# Single-residue changes in a nanobody directed at an Aliiroseovarius DUF2141 protein

The target was a DUF2141 domain-containing protein from Aliiroseovarius, possibly one domain of it: MKSIVFSTLLASSLATPAVAETLICTFDVTERHRDWVPAQITLIRDRDYGRDKVSAEIFRKSGKPFIPAKLMLSTDERIRFGFQNIDPSVTNAGGYARRDVGSARYSLTIYSDERPALLKATTKPETLGWSNLKVRFKGECKKK

The starting nanobody, numbered sequentially along the chain rather than by an antibody scheme, was: EVQLVESGGGLVQAGGSLRLSCVASGIIVGTSLLAWYRQPPGNERDWVATIVSDVTFYADSVKGRFTVSRDNAKNTLYLQMNSLEPEDTATYYCWDEFRQIWGQGTLVTVSS

The two are predicted to dock like this:
């Protein structure tokens, strides 16, 4: 159970800050999507303040060593995080300004049982008429 | 109150080495998401290295030359910088990502 943050530390007499939990998640991202969908994600849980973060090589190379992760769902069966990669450097006049959000939204779901973790990715095109590309990949997360 | 205090900067010749320290108070270094950044003269701050739960990440420009580490007993974050180049000249900052707090910085100057 991943609830150690809430129950096992409530009796701490030292008021010690909770240990950040780090998970390394690896996904079967196909070659055609590797430039925008990370095949490995480091999820860093900040149990004290809920400032969860993700890091991945493709984001670090674009100057974003940490991306905020929003806790979207936490149940006995699964936990889900949402995060976005928004690239402000892609701004230009007119149409390309819409693509400056040539960014993507990601959803990371981790199950409490043996089901594979899921990474869903959706592009956020600003251009009207462009299809929002949606992909999903299976993987696993391991605590470090 | 959280404080991050960097030290160990100075003047060094190209090819040389320096070790920077960041002494923390008000947080526990071993349970924090800590990073080094640097600001070259006249430029923006650039990410250098991160450590969390003994996992480390490095900017491409410093991989193989710089090593981030920590000493939990001294509550201190380190940056070992080897094979220094003039382009490494910058003020180096310690950063706590969770609390969004900077240290005051320590200047590193690499002469050719």
């Amino acid at each position: 159970m991943k609830s150690i943050v809430f129950s096992t530390l409530l009796a701490s007499s030292l008021a010690t800050p909770a240990v950040a939990e780090t998970l390394i998640c690896t996904f079967d991202v196909t070659e055609r999507h590797r430039d925008w969908v990370p095949a490995q994600i480091t999820l860093i849980r900040d149990r004290d303040y809920g400032r969860d973060k993700v890091s991945a090589e493709i984001f670090r190379k674009s100057g974003k060593p940490f991306i905020p992760a929003k806790l979207m769902l936490s149940t006995d069966e699964r936990i889900r995080f949402g995060f976005q990669n928004i690239d402000p450097s892609v701004t230009n006049a007119g149409g390309y300004a819409r693509r400056d959000v040539g960014s993507a939204r990601y959803s990371l779901t981790i199950y409490s049982d043996e089901r594979p973790a899921l990474l869903k990715a959706t592009t956020k095109p600003e251009t009207l008429g462009w299809s929002n590309l949606k992909v999903r990949f299976k993987g696993e997360c391991k605590k470090k | 109150e959280v404080q991050l205090v960097e030290s160990g900067g100075g003047l060094v010749q190209a090819g040389g080495s320096l070790r920077l320290s960041c002494v923390a108070s008000g947080i526990i270094v071993g349970t924090s998401l800590l990073a080094w950044y640097r600001q070259p003269p006249g430029n923006e701050r650039d990410w250098v290295a991160t450590i969390v739960s003994d996992v480390t990440f490095y900017a491409d420009s410093v991989k193989g030359r710089f090593t981030v580490s920590r000493d939990n007993a001294k509550n201190t974050l380190y940056l070992q910088m080897n094979s220094l180049e003039p382009e490494d000249t910058a003020t180096y900052y310690c950063w706590d990502e969770f609390r969004q707090i900077w240290g005051q910085g320590t200047l590193v100057t690499v002469s050719s």

All structures and effects on binding described here came from computation, not from experiment.

## p.Glu97Leu

Glu97, in the binder's CDR3, lay against target Lys53 and Phe66 and formed a salt bridge with the lysine. The predicted effect of p.Glu97Leu on binding was strongly detrimental. The mutant could not be placed on the target with confidence, possibly because leucine offered no charge to pair with Lys53. The starting design remained the template, the best design so far and the basis for the next change.

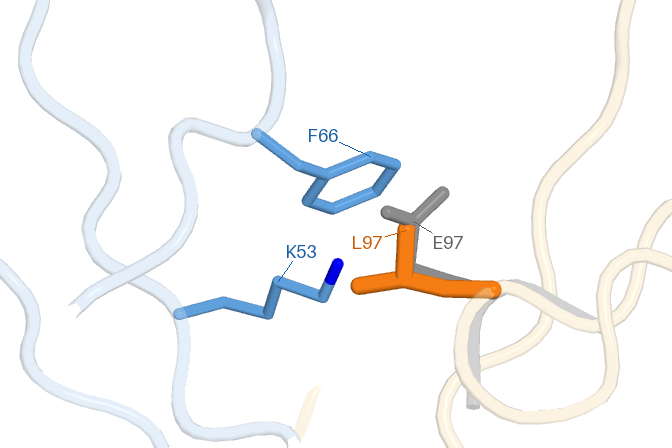
p.Glu97Leu is laid onto the template's pose near target Lys53 and Phe66, with the old side chain gray, the new one orange and target residues blue. Only one of the repeated predictions is pictured each time, with dashes for its possible hydrogen bonds; the text follows the consensus of the predictions, so the two can differ.

## p.Leu33Met

Leu33, in CDR1, contacted target Ile44, Lys53 and Phe66. The p.Leu33Met substitution enhanced predicted affinity, and this mutant became the template. Methionine kept the Ile44 and Phe66 contacts but not that with Lys53. Binder Trp47 and Phe57 now reached target Phe66, and Phe57 also met target Ser55, while binder Glu97 left Phe66. The flexible, unbranched side chain may have let its neighbors settle around the target's aromatic ring.

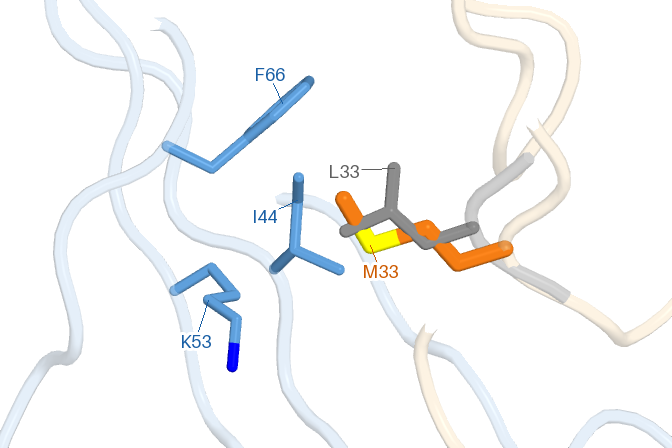
p.Leu33Met is shown with target Ile44, Lys53 and Phe66.

## p.Phe57Met

Phe57, in CDR2, rested against target Thr42, Ser55, Arg60 and Phe66. Once p.Phe57Met was made, the binder was expected to grip the target about as tightly as the template, which was retained. Methionine still reached Thr42 and Phe66. Among other shifts, binder Val55 gained contact with target Thr22, and binder Asp60 lost its salt bridge to target Lys61. An aromatic ring appeared dispensable here, provided that a nonpolar side chain still met Phe66.

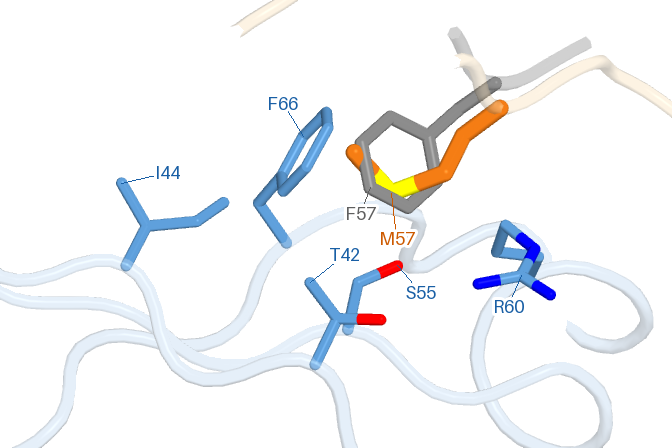
p.Phe57Met is shown with target Thr42, Ile44, Ser55, Arg60 and Phe66.

## p.Thr50Pro

Thr50, in CDR2, also touched target Phe66. Applied to the template, p.Thr50Pro yielded a far looser binder in the model and was discarded. Proline preserved that contact, but binder Trp47 and Phe57 both lost Phe66, and the hydrogen bond from binder Ser53 to target Thr22 disappeared. Proline restricts the backbone and lacks an amide hydrogen, so it probably distorted the segment that positioned these neighbors.

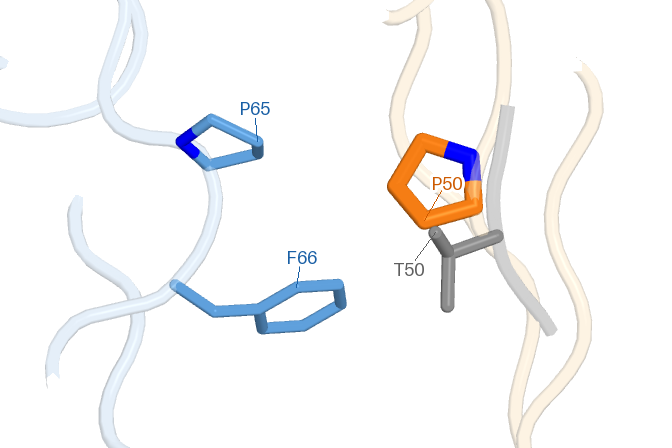
p.Thr50Pro is shown with target Pro65 and Phe66.

## p.Glu97Val

In the template, the only partner of binder Glu97 was target Lys53, held by packing and a salt bridge. With p.Glu97Val, predicted binding deteriorated sharply, and the change was not kept. No reliable bound arrangement emerged. Like leucine, valine was uncharged, which again suggested that the ion pair mattered.

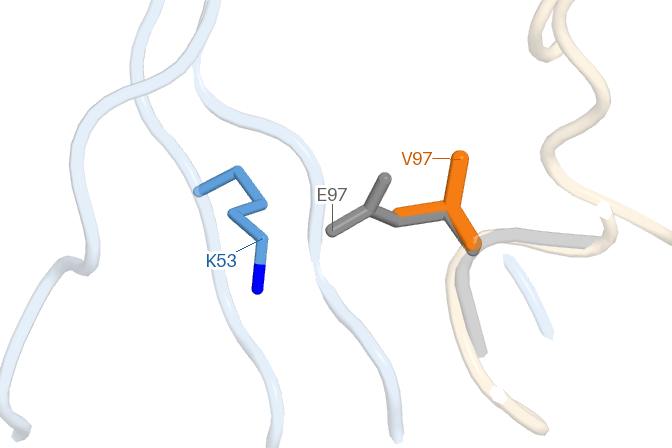
p.Glu97Val is superimposed on the template's pose beside target Lys53.

## p.Glu97Tyr

The next change put an aromatic residue in place of the same glutamate, the salt-bridge partner of target Lys53. The p.Glu97Tyr mutant was predicted to bind less tightly than the template and was set aside, although the loss was smaller than with leucine or valine. Tyrosine still lay against Lys53, without the salt bridge. Its broad ring may have offered the lysine enough surface to compensate in part for the missing charge.

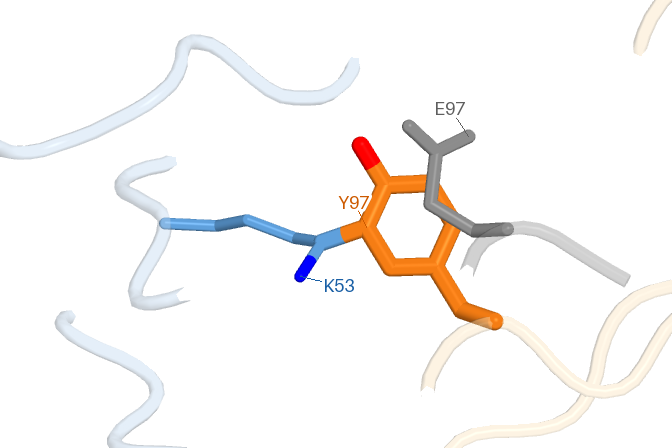
p.Glu97Tyr is shown with target Lys53.

## p.Phe57Val

Valine was substituted for binder Phe57, whose ring spanned target Thr42, Ser55, Arg60 and Phe66. The computed effect of p.Phe57Val on binding was highly unfavorable, so the template stood. Valine touched only Arg60, and new contacts from binder Val55 to target Thr22 and Ile24 did not make up the deficit. Though nonpolar, valine was probably too short to reach Phe66 as methionine had.

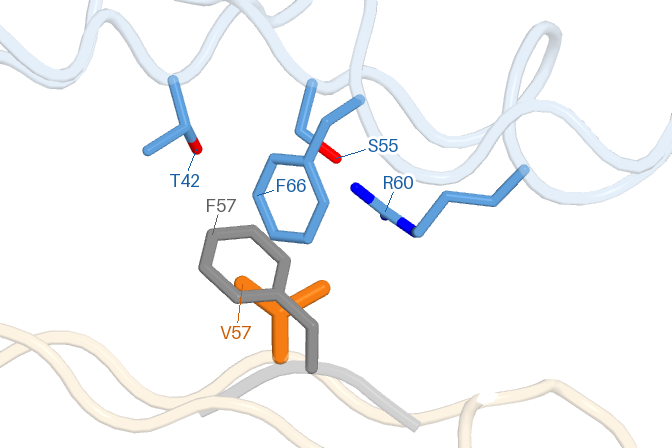
p.Phe57Val is shown with target Thr42, Ser55, Arg60 and Phe66.

## p.Thr31Trp

Thr31, in CDR1, sat against Ala18 and Val19 in a target loop. The p.Thr31Trp substitution reduced predicted affinity and was not carried forward. Tryptophan kept Val19 but exchanged Ala18 for target Pro17. The contacts gave no clear explanation, though the large indole may have fitted this loop less well than a small polar side chain.

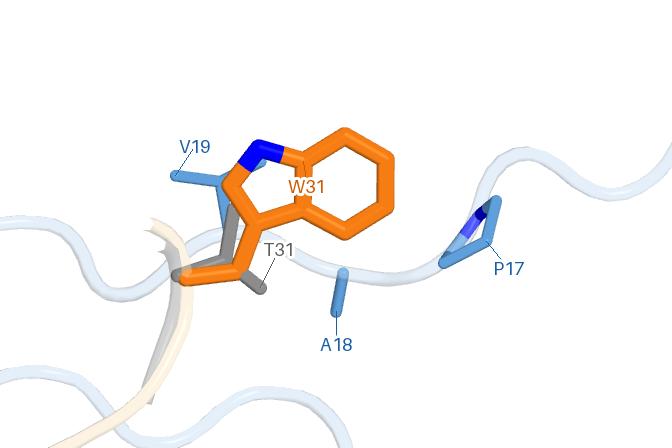
p.Thr31Trp is shown with target Pro17, Ala18 and Val19.

## p.Met33Ile

Binder Met33 bridged the nonpolar side chains of target Ile44 and Phe66. With p.Met33Ile in place, the binder was expected to hold the target much more loosely, and methionine was retained. The mutant's position on the target was left uncertain. Since leucine and methionine had both been accommodated, shape was a likelier cause than hydrophobicity: isoleucine branches at the beta carbon, placing bulk close to the backbone.

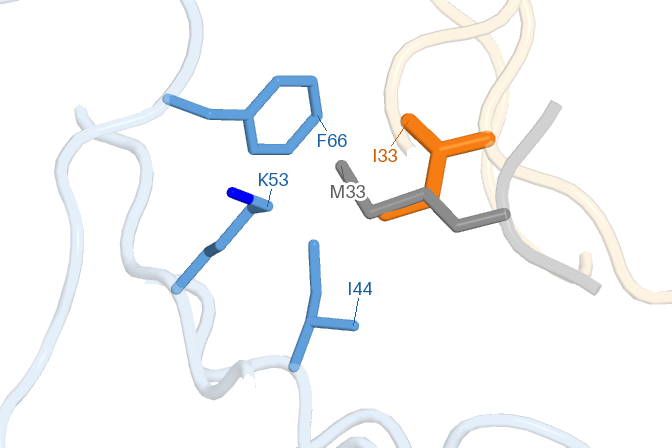
p.Met33Ile is shown with target Ile44, Lys53 and Phe66.

## p.Phe57Asp

This change placed a negative charge where binder Phe57 had met target Thr42, Ser55, Arg60 and Phe66. In the model, p.Phe57Asp produced a much weaker binder, and it was rejected. No dependable complex was obtained. Although Arg60 was a conceivable partner, the short carboxylate was probably costly to bury beside Phe66.

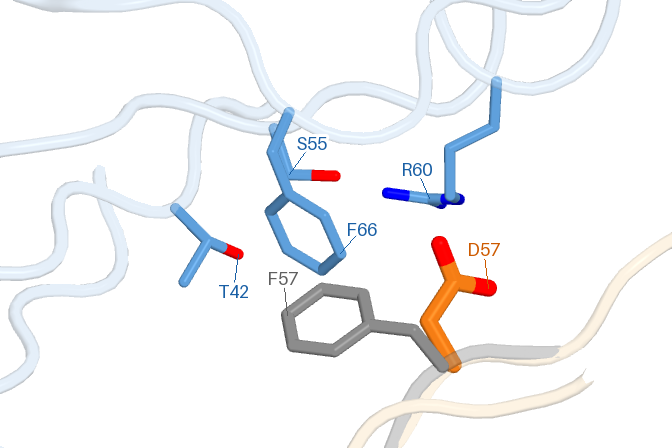
p.Phe57Asp is overlaid on the template's pose among target Thr42, Ser55, Arg60 and Phe66.

## p.Glu97Ala

Alanine cut binder Glu97, which had paired with target Lys53, back to a methyl group. Predicted binding fell steeply with p.Glu97Ala, and the template was unchanged. The mutant had no well-defined placement. Because alanine could hardly have caused crowding, loss of the interaction with Lys53 became the simplest reading of the results at this position.

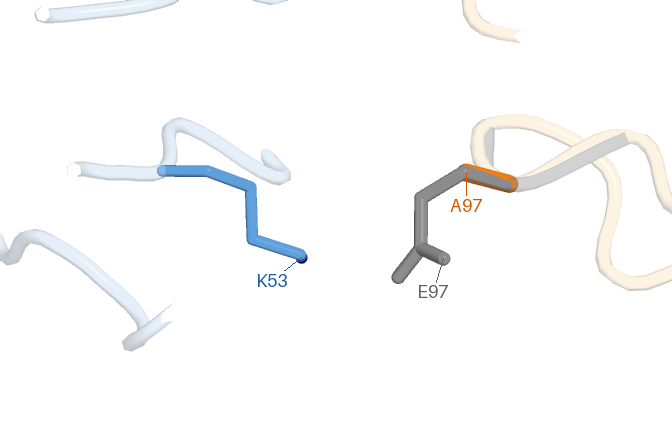
p.Glu97Ala is laid onto the template's pose next to target Lys53.

## p.Phe57Tyr

Tyrosine added one hydroxyl to the ring of binder Phe57, which had contacted target Thr42, Ser55, Arg60 and Phe66. The p.Phe57Tyr mutant was computed to bind far less tightly than the template and was dropped. With no trustworthy complex to inspect, contacts could not explain the result. The hydroxyl may have lacked either room or a hydrogen-bonding partner.

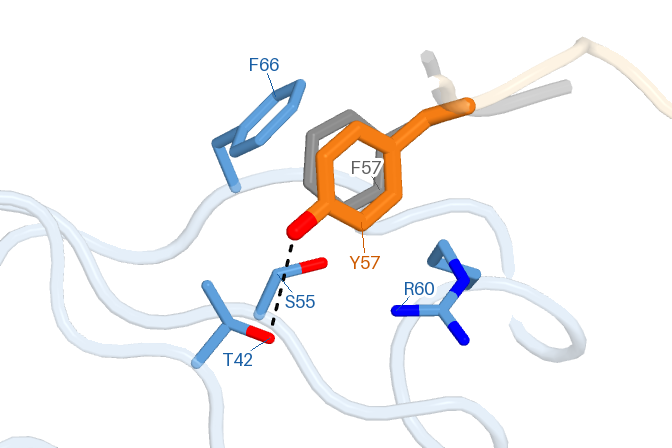
p.Phe57Tyr is shown with target Thr42, Ser55, Arg60 and Phe66.

## p.Phe57His

Histidine put a smaller, polar ring in place of binder Phe57, against the same four target residues. The modelled effect of p.Phe57His on binding was severely detrimental, and phenylalanine stayed. Again, no convincing bound position was found. Together with aspartate and tyrosine, this suggested that the site tolerated polar groups poorly, whether or not they were aromatic.

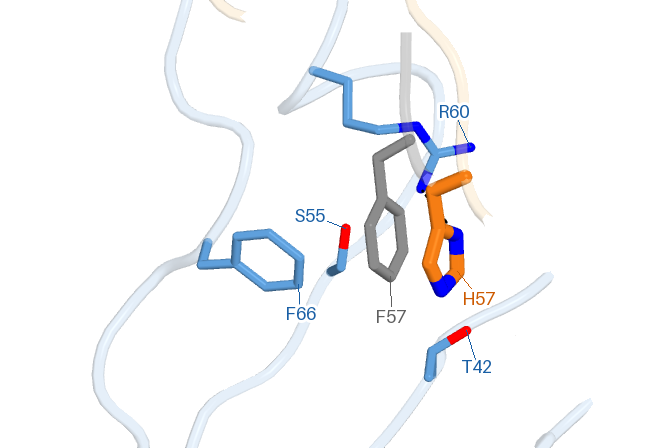
p.Phe57His is shown with target Thr42, Ser55, Arg60 and Phe66.

## p.Arg99Gln

Arg99, in CDR3, lay along target Tyr49. The p.Arg99Gln substitution lowered predicted affinity and was not adopted. Glutamine formed a hydrogen bond to Tyr49, while neighboring binder Phe98 lost contact with target Ile44. That bond may have been worth less than the packing available to the long arginine side chain.

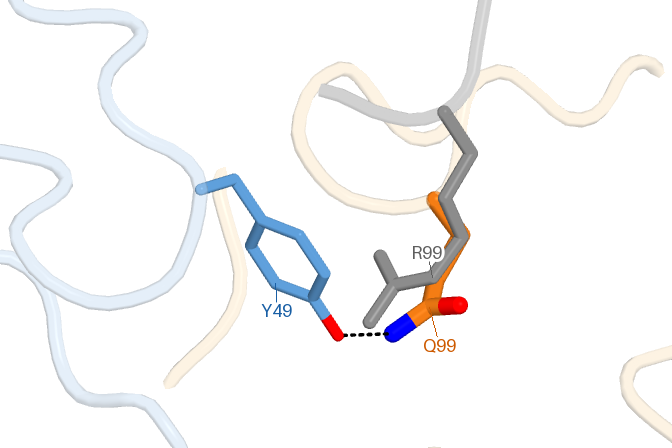
p.Arg99Gln is shown with target Tyr49.

## p.Val55Ile

Val55, in CDR2, touched Lys144 at the target's C-terminus. After p.Val55Ile, the binder was expected to grip the target about as firmly as the template, so valine was kept. Isoleucine retained Lys144 and also reached Thr22 and Ile24 on a target strand. The site evidently had room for another carbon, but the added contacts brought no clear benefit.

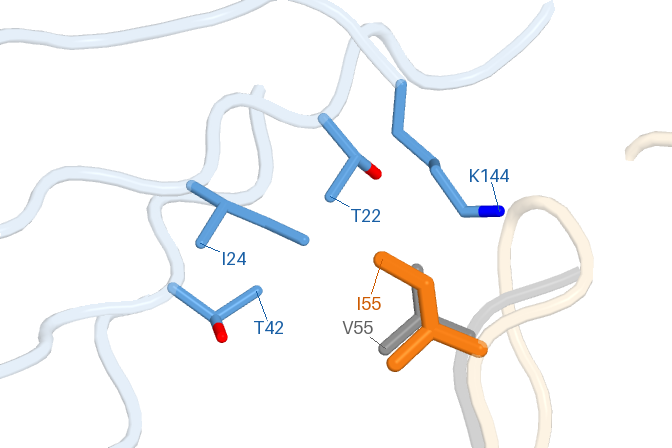
p.Val55Ile is shown with target Thr22, Ile24, Thr42 and Lys144.

## p.Arg99Leu

A nonpolar residue then replaced binder Arg99, which had rested on target Tyr49. Applied to the template, p.Arg99Leu gave a looser predicted binder and was discarded. Leucine lost Tyr49 and only grazed target Arg51. As with glutamine, the side chain was shorter and uncharged, so arginine's reach, its charge or both may have contributed.

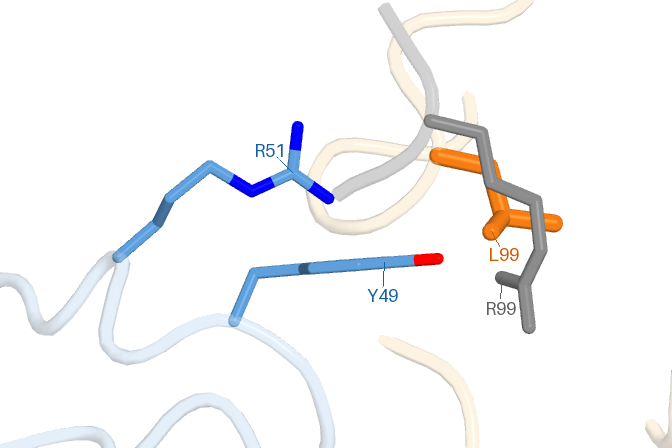
p.Arg99Leu is shown with target Tyr49 and Arg51.

## p.Phe57Leu

Leucine replaced the ring through which binder Phe57 had touched target Thr42, Ser55, Arg60 and Phe66. With p.Phe57Leu, predicted binding improved over the template, and this mutant took its place. Leucine contacted only Phe66, while binder Val55 gained target Thr22 and Ile24. Binder Phe98 lost target Ile44, binder Arg99 lost target Tyr49, and binder Asp60 approached the like-charged target Glu57.

These contacts alone did not account for the gain, particularly as the same Val55 contacts had appeared with p.Phe57Val. Leucine may have been long enough to reach Phe66, unlike valine, yet compact enough to let CDR2 sit more closely than phenylalanine had.

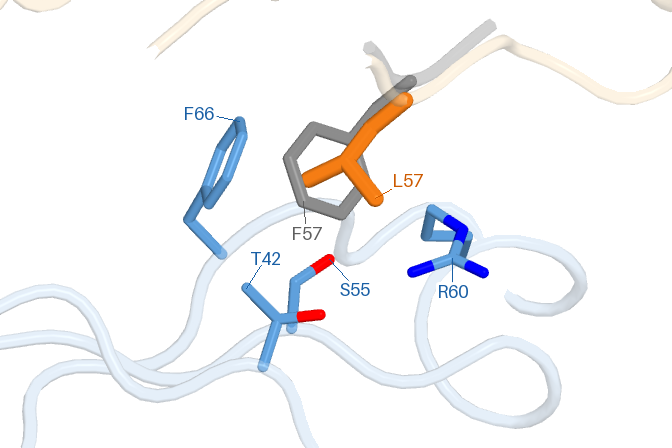
p.Phe57Leu is shown with target Thr42, Ser55, Arg60 and Phe66.

## p.Gln100Arg

Gln100, in CDR3, made only glancing contact with target Arg51. The p.Gln100Arg mutant was predicted to bind about as tightly as the template and was not taken forward. The new arginine packed against Arg51 but brought two positive charges together, and these effects may have cancelled.

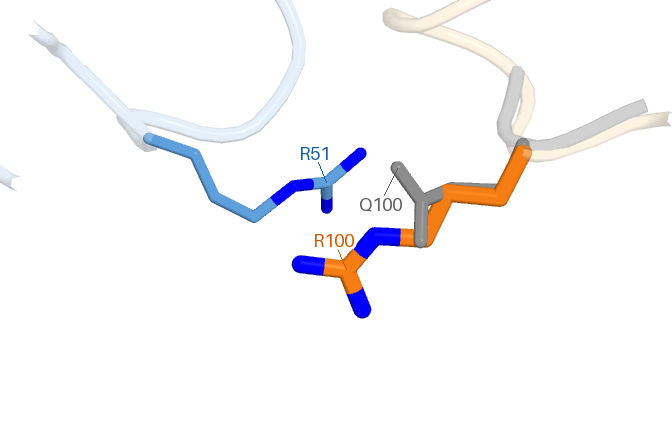
p.Gln100Arg is shown with target Arg51.

## The resulting design and the target's preferences

The best design overall carried p.Leu33Met/p.Phe57Leu. It was predicted to bind much better than the starting nanobody, although its interface was modelled with only moderate confidence.

Its sequence was: EVQLVESGGGLVQAGGSLRLSCVASGIIVGTSMLAWYRQPPGNERDWVATIVSDVTLYADSVKGRFTVSRDNAKNTLYLQMNSLEPEDTATYYCWDEFRQIWGQGTLVTVSS

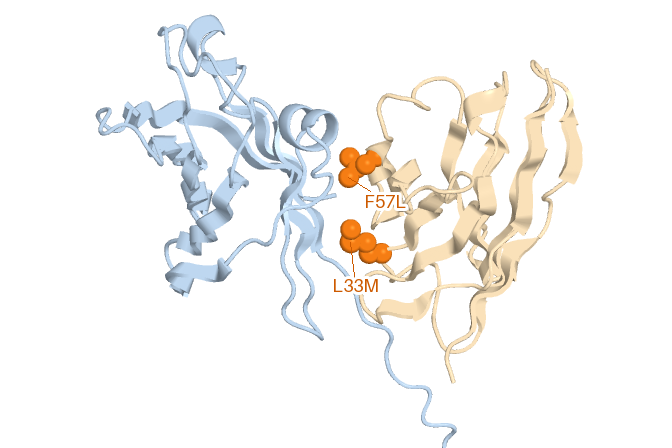
The whole final complex is shown with the target pale blue, the binder pale orange and the side chains of p.Leu33Met/p.Phe57Leu as orange spheres.

The predictions favored a closely fitted, largely nonpolar cluster around target Phe66, formed by binder Met33, Trp47, Thr50 and Leu57, with Met33 and Val52 also covering target Ile44. Methionine was preferred at binder position 33. Position 57 called for a nonpolar side chain able to reach Phe66, with leucine ahead of phenylalanine and methionine. Beside this cluster, target Lys53 was best served by the negative charge of binder Glu97, which no tested replacement matched.

Farther out, the predictions preferred threonine to tryptophan at binder position 31, and arginine to glutamine or leucine at 99, whereas 55 and 100 each tolerated the one alternative tried. Binder Ser53 hydrogen-bonded to target Thr22, Asp60 paired with target Lys61, and Phe98 packed against target loops while making a backbone hydrogen bond to target Arg51, but none of these three was varied. The changes most clearly to be avoided, on these predictions, were isoleucine at binder position 33, proline at 50, short or polar side chains at 57, and loss of the carboxylate at 97.